# Replacements at the interface of a nanobody and Tctex1 domain-containing protein 2

The surface this nanobody covered on Tctex1 domain-containing protein 2 was mostly β-strands, together with neighbouring loops and one spot on a helix. It offered hydrophobic side chains, backbone groups available for hydrogen bonding and a few charges. All structures and binding effects described here were computed, so none should be taken as an experimental result.

Target sequence: MVAPSSLEDMTGIRLHPRLKPTTTKMKHILSQVLQEKLEKNVYQADKSAALTKELTDAIKMQLKAGNYPRFKYIVQVVLGEQRGEGVRMGCRCLWDAGIDCYASETFVNDSLFCVAVAYAVYLY

Starting nanobody: QVQLVESGGGLVQAGGSLRLSCAASESTLVPLQIGWFRQAPGPEREFVATINWDSGRQYYRNSVKGRFTISRDNAKNTVYLQMNNMKPEDTAVYYCAALYLDLGRGPSFESYWGQGTQVTVSS

This is the structural model for those sequences.
């Protein structure tokens, strides 16, 4: 017995997404990745770039596993030594004011700090 | 764009307590992390304690765990540092510092610092 489809969306080009990533779920992913990779870590300048890439890749992979069609993720990770210096980092990319949500998390220990921000961008 | 104003510094005897406050001005920026750093005479400024603004998760330098407590009052945009059982090595200028996210034309982070408040612990 084949159940009929309850919805047919072949006629519209402006479909609303049925599911969206939530800030809460994205924040949980950020927190989990930062804790797993940084909890026992000590800052090492010569390994900082590689660790930053590893964090970024892990976050992107877990975000994509949520299977939200038509969403792309932008992930920024800053990893630094705990020296009490100011932080300034900007993104010089074009981005659409229509971003639906973002999440951020931080991790801190005696040796290092880390800031991760993820943005979910809906593609029409 | 963000002003941070510290208060509560002063002179205290060893074993005593002080409470620092840091009031942040209202802003369209998104607060991520706010807390305290300190600088004793010498070249290095050191992390003391911070709190994640959204989750309330707290981080402490190991040497102050169990003696210092960071807390926040989101309604007043204020963060507190309760310093108990103070020791001469806690003597320093204490700075409030905060990290904000600007969601404007492109995501960016910027830190803001207060002017500092002197804390002196006499033996």
């Amino acid at each position: 017995m084949v159940a009929p489809s309850s919805l047919e969306d072949m006629t519209g080009i402006r479909l609303h997404p049925r599911l969206k990533p939530t800030t809460t779920k994205m924040k949980h992913i950020l927190s989990q990745v930062l804790q797993e990779k940084l909890e026992k870590n000590v800052y090492q300048a010569d390994k900082s770039a590689a660790l930053t890439k590893e964090l970024t890749d892990a976050i992107k992979m877990q975000l994509k596993a949520g299977n939200y069609p038509r969403f792309k993720y932008i992930v920024q990770v800053v990893l630094g030594e705990q020296r009490g210096e100011g932080v300034r980092m900007g993104c010089r990319c074009l981005w659409d004011a229509g971003i639906d949500c973002y999440a951020s998390e931080t991790f801190v220990n005696d040796s290092l700090f880390c800031v991760a921000v993820a943005y979910a961008v809906y593609l029409y | 764009q963000v002003q941070l104003v510290e208060s509560g510094g002063g002179l205290v005897q060893a074993g005593g307590s002080l409470r620092l406050s840091c009031a942040a001005s209202e802003s369209t920026l998104v607060p991520l992390q706010i807390g305290w750093f300190r600088q004793a005479p010498g070249p290095e400024r050191e992390f003391v304690a911070t709190i994640n603004w959204d989750s309330g998760r707290q981080y402490y330098r190991n040497s102050v765990k169990g003696r210092f407590t960071i807390s926040r009052d989101n309604a007043k945009n204020t963060v507190y540092l309760q310093m108990n059982n103070m020791k001469p090595e806690d003597t320093a200028v204490y700075y409030c510092a905060a990290l904000y996210l600007d969601l404007g034309r492109g995501p960016s982070f910027e830190s803001y610092w207060g002017q500092g408040t002197q804390v002196t612990v006499s033996s």

Residues are numbered sequentially along each chain, without an antibody scheme. In the starting model, the binder's CDR3 ran alongside the target, with its Pro107, Phe109 and Ser111 making backbone hydrogen bonds to target Cys91, Met89 and Val87, respectively. CDR1, CDR2 and several framework residues supplied the remaining contacts. Each mutant was made from, and compared with, the best design so far, called the incumbent.

## G104S

Binder Gly104, in CDR3, only grazed target Trp95. Replacing it with serine was predicted to leave binding about the same, and the starting design stayed. The serine found no lasting partner on the target, so its hydroxyl probably had little to contribute.

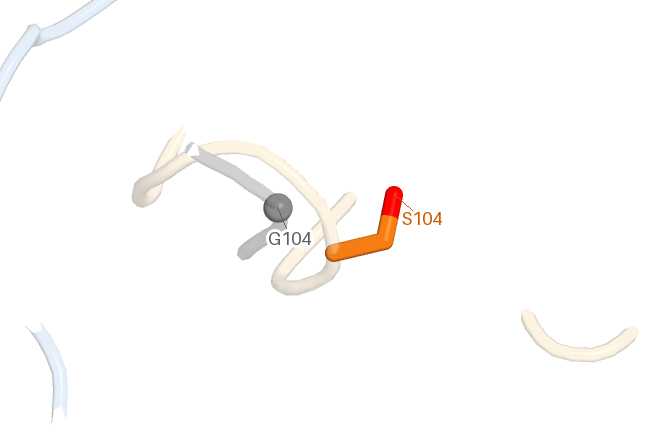
G104S with no target residue near enough to draw; in the close-ups, old side chains are gray, new ones orange and target residues blue. In every panel, a dashed line is a polar contact in that particular model; the text follows the consensus of the predictions, so the two can differ.

## S111T

Binder Ser111, in CDR3, hydrogen-bonded to the backbone of target Val87. The S111T mutant, modelled in complex with the target, was seemingly a stronger binder and became the incumbent. Threonine kept those bonds and added packing against target Gly86. Its extra methyl group may have filled a little space there, and β-branched residues also tend to favor an extended backbone.

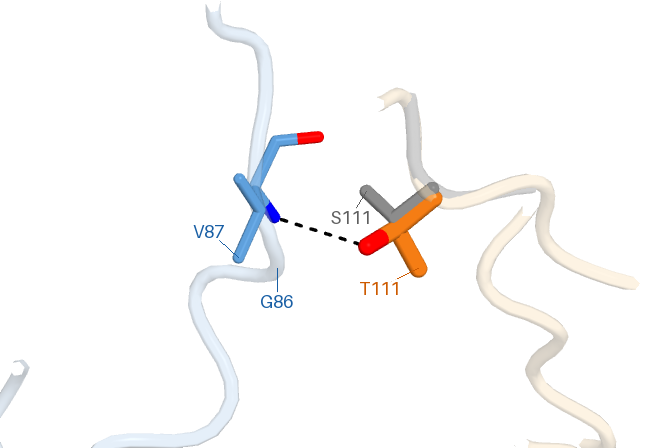
S111T beside target Gly86 and Val87.

## L32G+L99F

Binder Leu32 in CDR1 lightly touched target Ser104 and Val115, while binder Leu99 in CDR3 rested against that same valine. The predicted interface for L32G+L99F was far worse than the incumbent's, and the pair was dropped. The mutant could not be placed reliably on the target. Glycine may have loosened CDR1, or phenylalanine may have crowded the valine, but the two effects could not be separated.

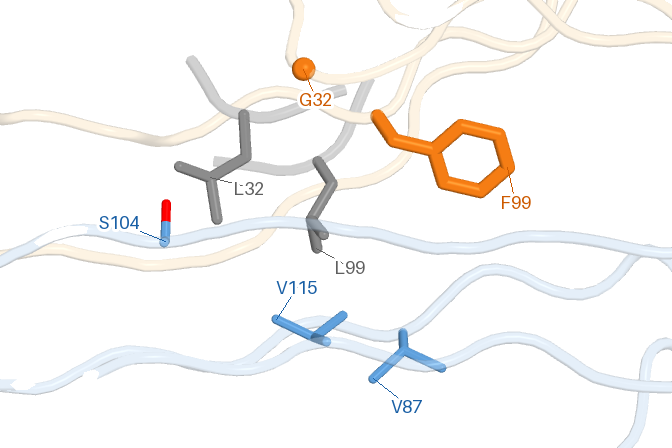
L32G+L99F with target Val87, Ser104 and Val115.

## T111F

Binder Thr111 lay against target Gly86 while bonding to the backbone of target Val87. T111F was predicted to weaken binding greatly, so threonine stayed. No dependable model of the complex emerged. Since serine and threonine both fitted here, the likely explanation was that this position needed something small, with a hydroxyl for the target backbone. Phenylalanine met neither need.

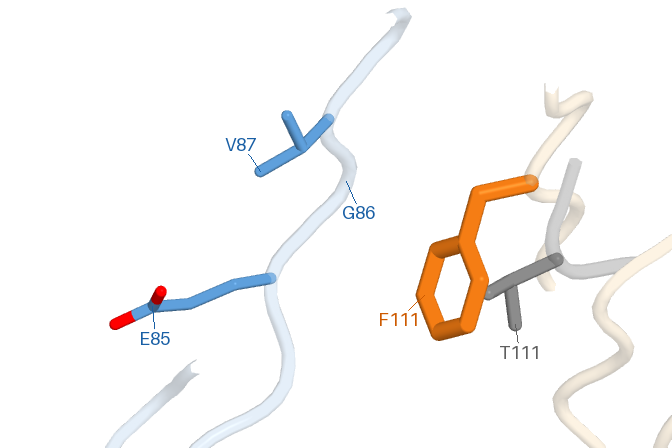
T111F near target Glu85, Gly86 and Val87.

## L101P+S108A

In the binder's CDR3, Leu101 contacted target Tyr102 and Ser108 sat against target Gly90. In the modelled complex, L101P+S108A seemed no different as a binder, and it was not kept. Alanine preserved the glycine contact, suggesting that the hydroxyl was dispensable, whereas proline lost the tyrosine. Other contacts came and went, with binder Leu32 reaching target Thr106 and binder Leu99 leaving target Val115, so gains may have offset losses.

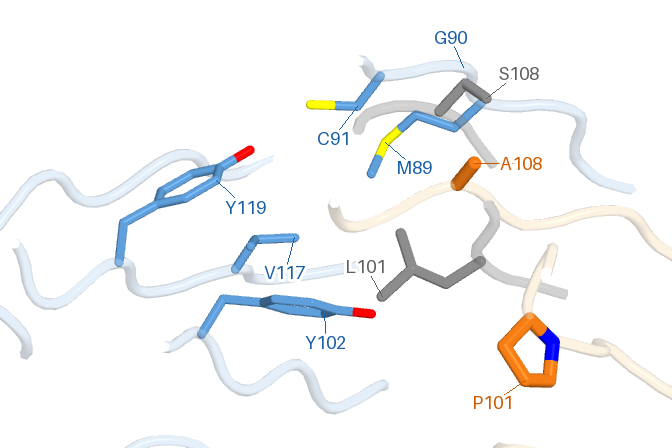
L101P+S108A with target Met89, Gly90, Cys91, Tyr102, Val117 and Tyr119.

## Q33L+G106P+T111S

Binder Gln33, in CDR1, touched and hydrogen-bonded to target Thr106. In CDR3, Gly106 skimmed target Cys91 and Trp95, and Thr111, here returned to serine, contacted target Gly86 and Val87. The computed interface for this triple mutant was better than the incumbent's, and all three replacements were carried forward.

Binder Leu33 traded the hydrogen bond for packing against target Thr106 and Val108, both of which offer methyl groups. Binder Pro106 made only glancing contacts but may have stiffened the loop, and Ser111 kept its bonds to target Val87. Because threonine had beaten serine when tested alone, the gain probably came from one or both of the other replacements.

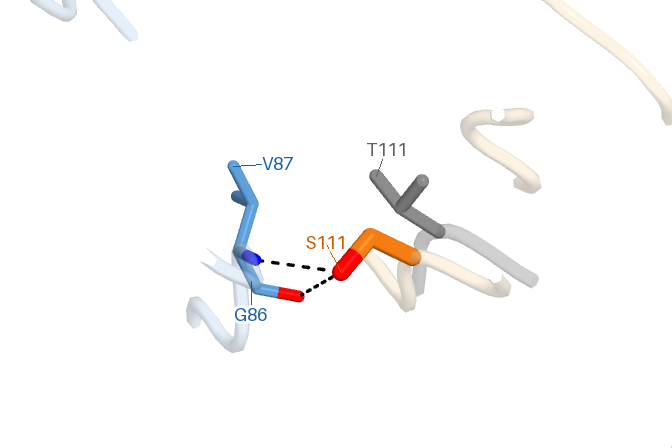
The T111S replacement beside target Gly86 and Val87.

## L33G+Y59W+L103M

Binder Leu33 covered target Thr106 and Val108. Tyr59, in CDR2, hydrogen-bonded to that threonine and lay against target Phe107 and Val108, while Leu103, in CDR3, touched target Tyr102. L33G+Y59W+L103M was predicted to weaken binding severely and was discarded. Without a trustworthy pose the cause remained uncertain, although removing one side chain and enlarging another on the same target patch could well have spoiled the fit.

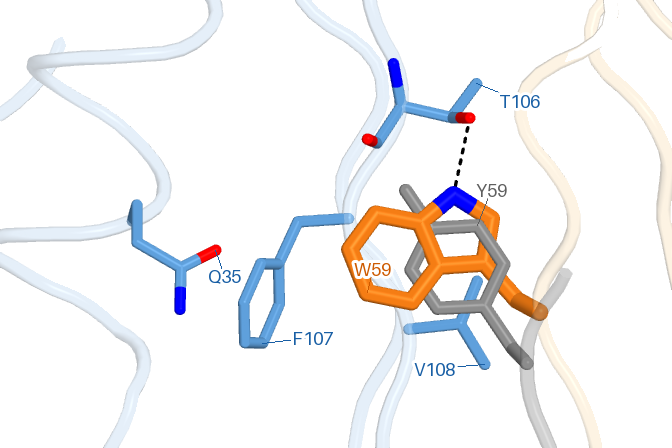
The Y59W replacement with target Gln35, Thr106, Phe107 and Val108.

## D54L+E110Q

Binder Asp54, in CDR2, formed a salt bridge with Lys27 on the target helix. Binder Glu110, in CDR3, only brushed target Val87 and Arg88 in this incumbent. Modelled with the target, D54L+E110Q appeared to be a much weaker binder and was set aside. Its position on the target was unresolved. Both replacements removed a negative charge near a positive target residue, so lost charge complementarity was a plausible cause.

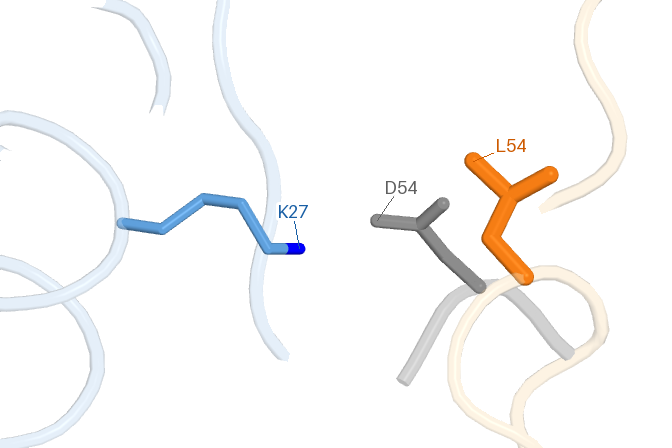
The D54L replacement beside target Lys27.

## V30I+L99M+P107M

Binder Val30, in CDR1, scarcely reached target Tyr102, and binder Leu99 contacted target Val87 and Val115. Pro107, in CDR3, leaned on target Trp95 and shared a backbone bond with target Cys91. The predicted interface for V30I+L99M+P107M was roughly equal to that of the incumbent, which stayed.

Ile30 now sat against the tyrosine, Met99 added target Phe113, and Met107 kept the backbone bond while extending to target Ile99 and Tyr119. The extra contacts brought no evident gain, perhaps because ordering flexible methionines has a cost.

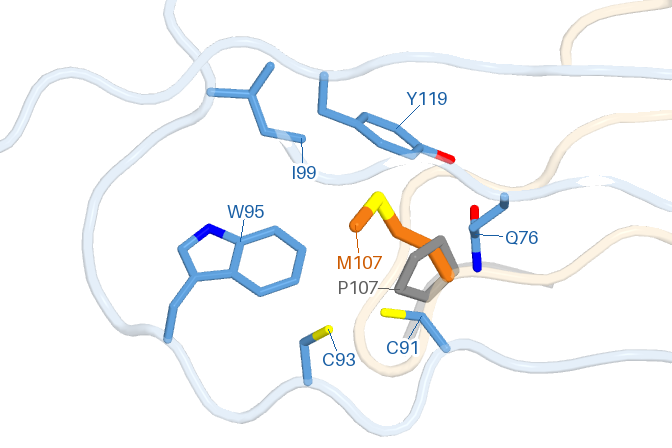
The P107M replacement among target Gln76, Cys91, Cys93, Trp95, Ile99 and Tyr119.

## L32I+Y59I

Binder Leu32 made only faint contact with target Ser104, Thr106 and Val115, whereas binder Tyr59 engaged the target strand from Thr106 to Val108. L32I+Y59I was predicted to weaken binding sharply and was rejected. No convincing pose was found. Isoleucine at 59 could supply neither tyrosine's hydroxyl nor its flat ring, a possible cause that this pair alone could not establish.

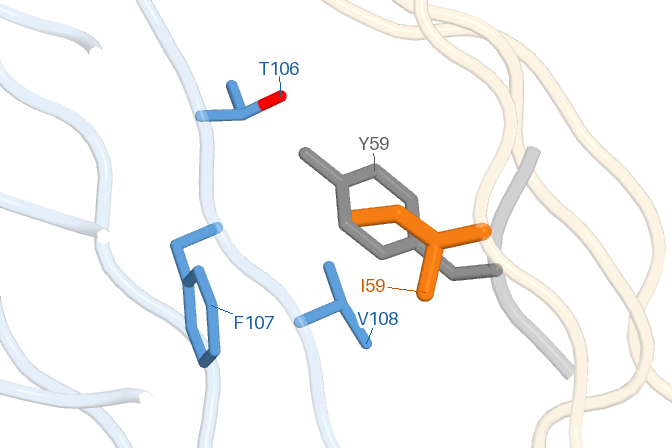
The Y59I replacement with target Thr106, Phe107 and Val108.

## L32I+R57H

The same replacement of the loosely engaged binder Leu32 was paired with one at CDR2 Arg57, which had no persistent target contact. Modelled in the complex, L32I+R57H was seemingly a stronger binder and became the incumbent.

Ile32 settled against target Val115, and binder Tyr59 gained packing with target Thr106. His57 still had no steady partner, so the contacts pointed toward isoleucine's shape, though an indirect effect of histidine remained possible. The result also made Y59I the likelier culprit in the previous mutant.

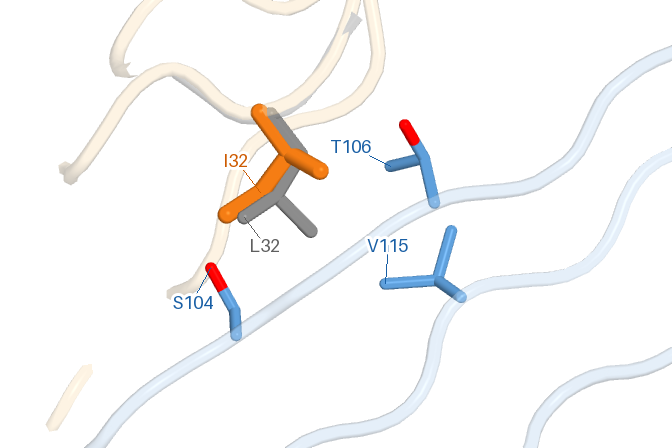
The L32I replacement with target Ser104, Thr106 and Val115.

## L33N+I34M+L101W

Binder Leu33 touched target Thr106, its CDR1 neighbour Ile34 had no stable target contact, and binder Leu101 rested on target Tyr102 and Val117. The computed interface for L33N+I34M+L101W was about level with the incumbent's, so nothing was carried forward.

Asn33 hydrogen-bonded to the threonine, and Met34 stayed unengaged. Trp101 kept leucine's contacts, added target Ala103 and Ser104, and hydrogen-bonded to target Tyr119. Meanwhile, binder Ile32, Thr50 and Tyr59 each lost an interaction, which may have cancelled the benefit.

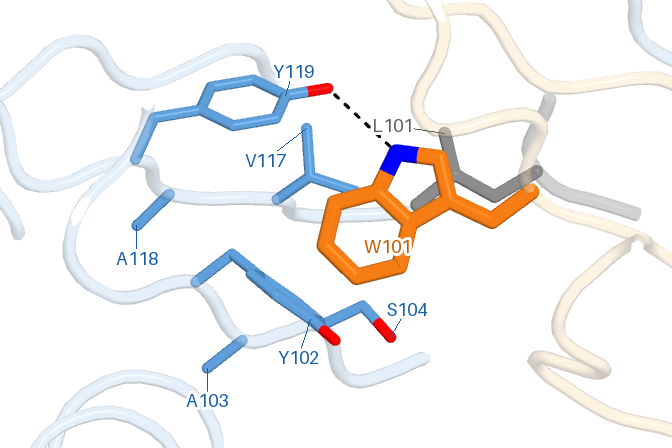
The L101W replacement with target Tyr102, Ala103, Ser104, Val117, Ala118 and Tyr119.

## I32N+L101A

Binder Ile32 sat against target Val115, and binder Leu101 against target Tyr102 and Val117. I32N+L101A was predicted to weaken binding drastically and was dropped. The mutant had no reliable placement. Proline and tryptophan had both been tolerated at 101 in other combinations, so suspicion fell more on putting polar asparagine against a valine, although the small alanine may have contributed.

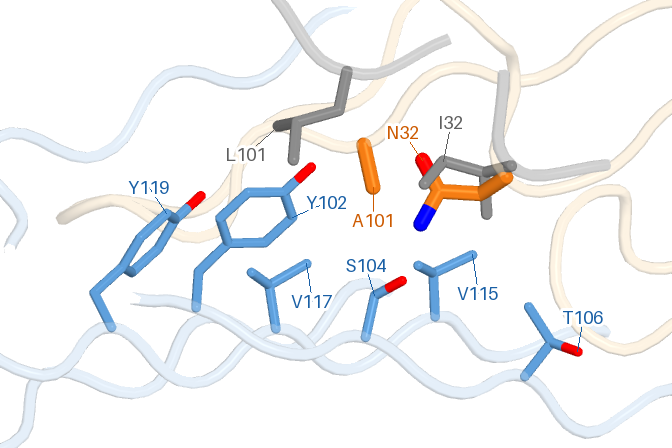
I32N+L101A laid onto the earlier design's pose, with target Tyr102, Ser104, Thr106, Val115, Val117 and Tyr119.

## L103Y+F109W

Binder Leu103 contacted target Tyr102. Phe109, also in CDR3, nestled among target Gln76, Val78, Val115 and Val117, with a backbone bond to target Met89. The modelled L103Y+F109W mutant looked like a far weaker binder and was not kept.

Tyr103 retained its partner, and Trp109 kept the backbone bond and the valines while exchanging target Gln76 for packing with Met89. Binder Leu99, however, lost target Val87 and Val115. The larger indole may have disturbed neighbouring packing, but these modest shifts did not fully explain so large a drop.

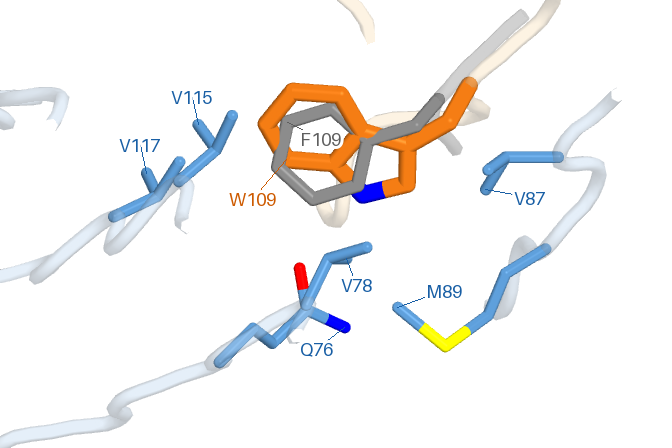
The F109W replacement among target Gln76, Val78, Val87, Met89, Val115 and Val117.

## D54T+P107S

Binder Asp54 paired with target Lys27, while binder Pro107 touched target Leu94 and Tyr119 and bonded to the backbone of target Cys91. The predicted interface for D54T+P107S was about equal to the incumbent's, and the incumbent stayed.

Thr54 hydrogen-bonded to the lysine, and Ser107 kept only the backbone bond. A salt bridge between binder Glu44 and target Arg83 also disappeared. Apparently a neutral polar partner could serve the lysine, and the backbone at 107 mattered more than the side chain.

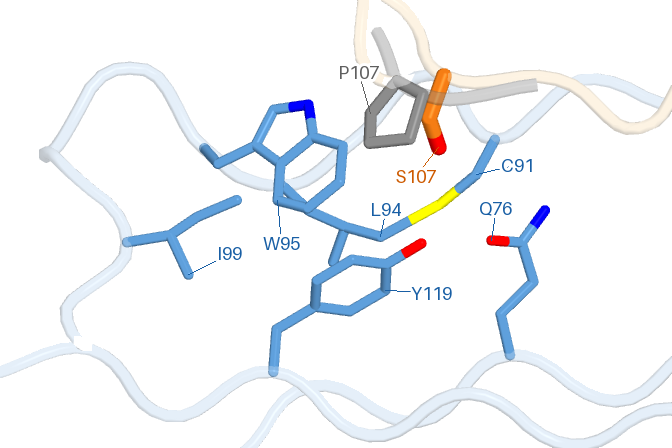
The P107S replacement with target Gln76, Cys91, Leu94, Trp95, Ile99 and Tyr119.

## The final design and what the predictions favored

The best design was the incumbent established by L32I+R57H. It differed from the start by L32I+Q33L+R57H+G106P, had a confidently modelled interface and was predicted to bind far better.

Final nanobody: QVQLVESGGGLVQAGGSLRLSCAASESTLVPILIGWFRQAPGPEREFVATINWDSGHQYYRNSVKGRFTISRDNAKNTVYLQMNNMKPEDTAVYYCAALYLDLGRPPSFESYWGQGTQVTVSS

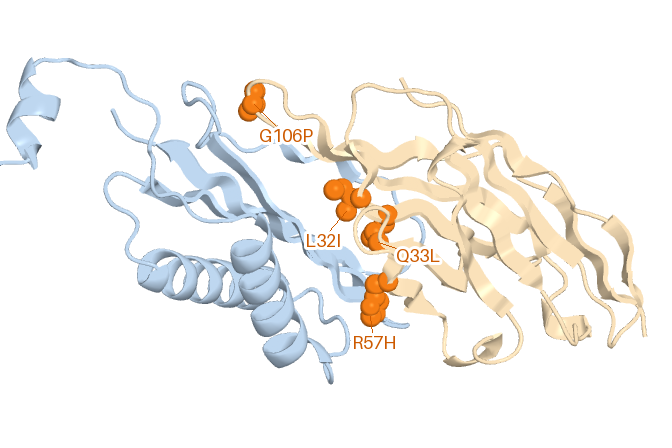
The whole final complex, with the target pale blue, the binder pale orange and side chains that differ from the start as orange spheres.

The predictions favored a CDR3 whose positions 107, 109 and 111 paired with the backbone of target Cys91, Met89 and Val87. Binder position 107 accepted varied side chains, 109 was best left as phenylalanine, and 111 suited serine or threonine. Aliphatic residues at binder 32, 33 and 99 matched the target's valine- and threonine-rich strands, with leucines at 101 and 103 covering target Tyr102. The best designs also kept Tyr59 against target Thr106 to Val108, a polar or acidic residue at 54 for target Lys27, and framework contacts with target Gly84 and Asp110.

The clearest thing to avoid was bulk at binder 111. On the evidence of combined replacements only, the predictions also disfavored glycine at 32 or 33, asparagine at 32, replacing Tyr59, enlarging 103 and 109 together, and removing both acids at 54 and 110. Larger side chains that simply touched more of the target were not enough to improve predicted binding.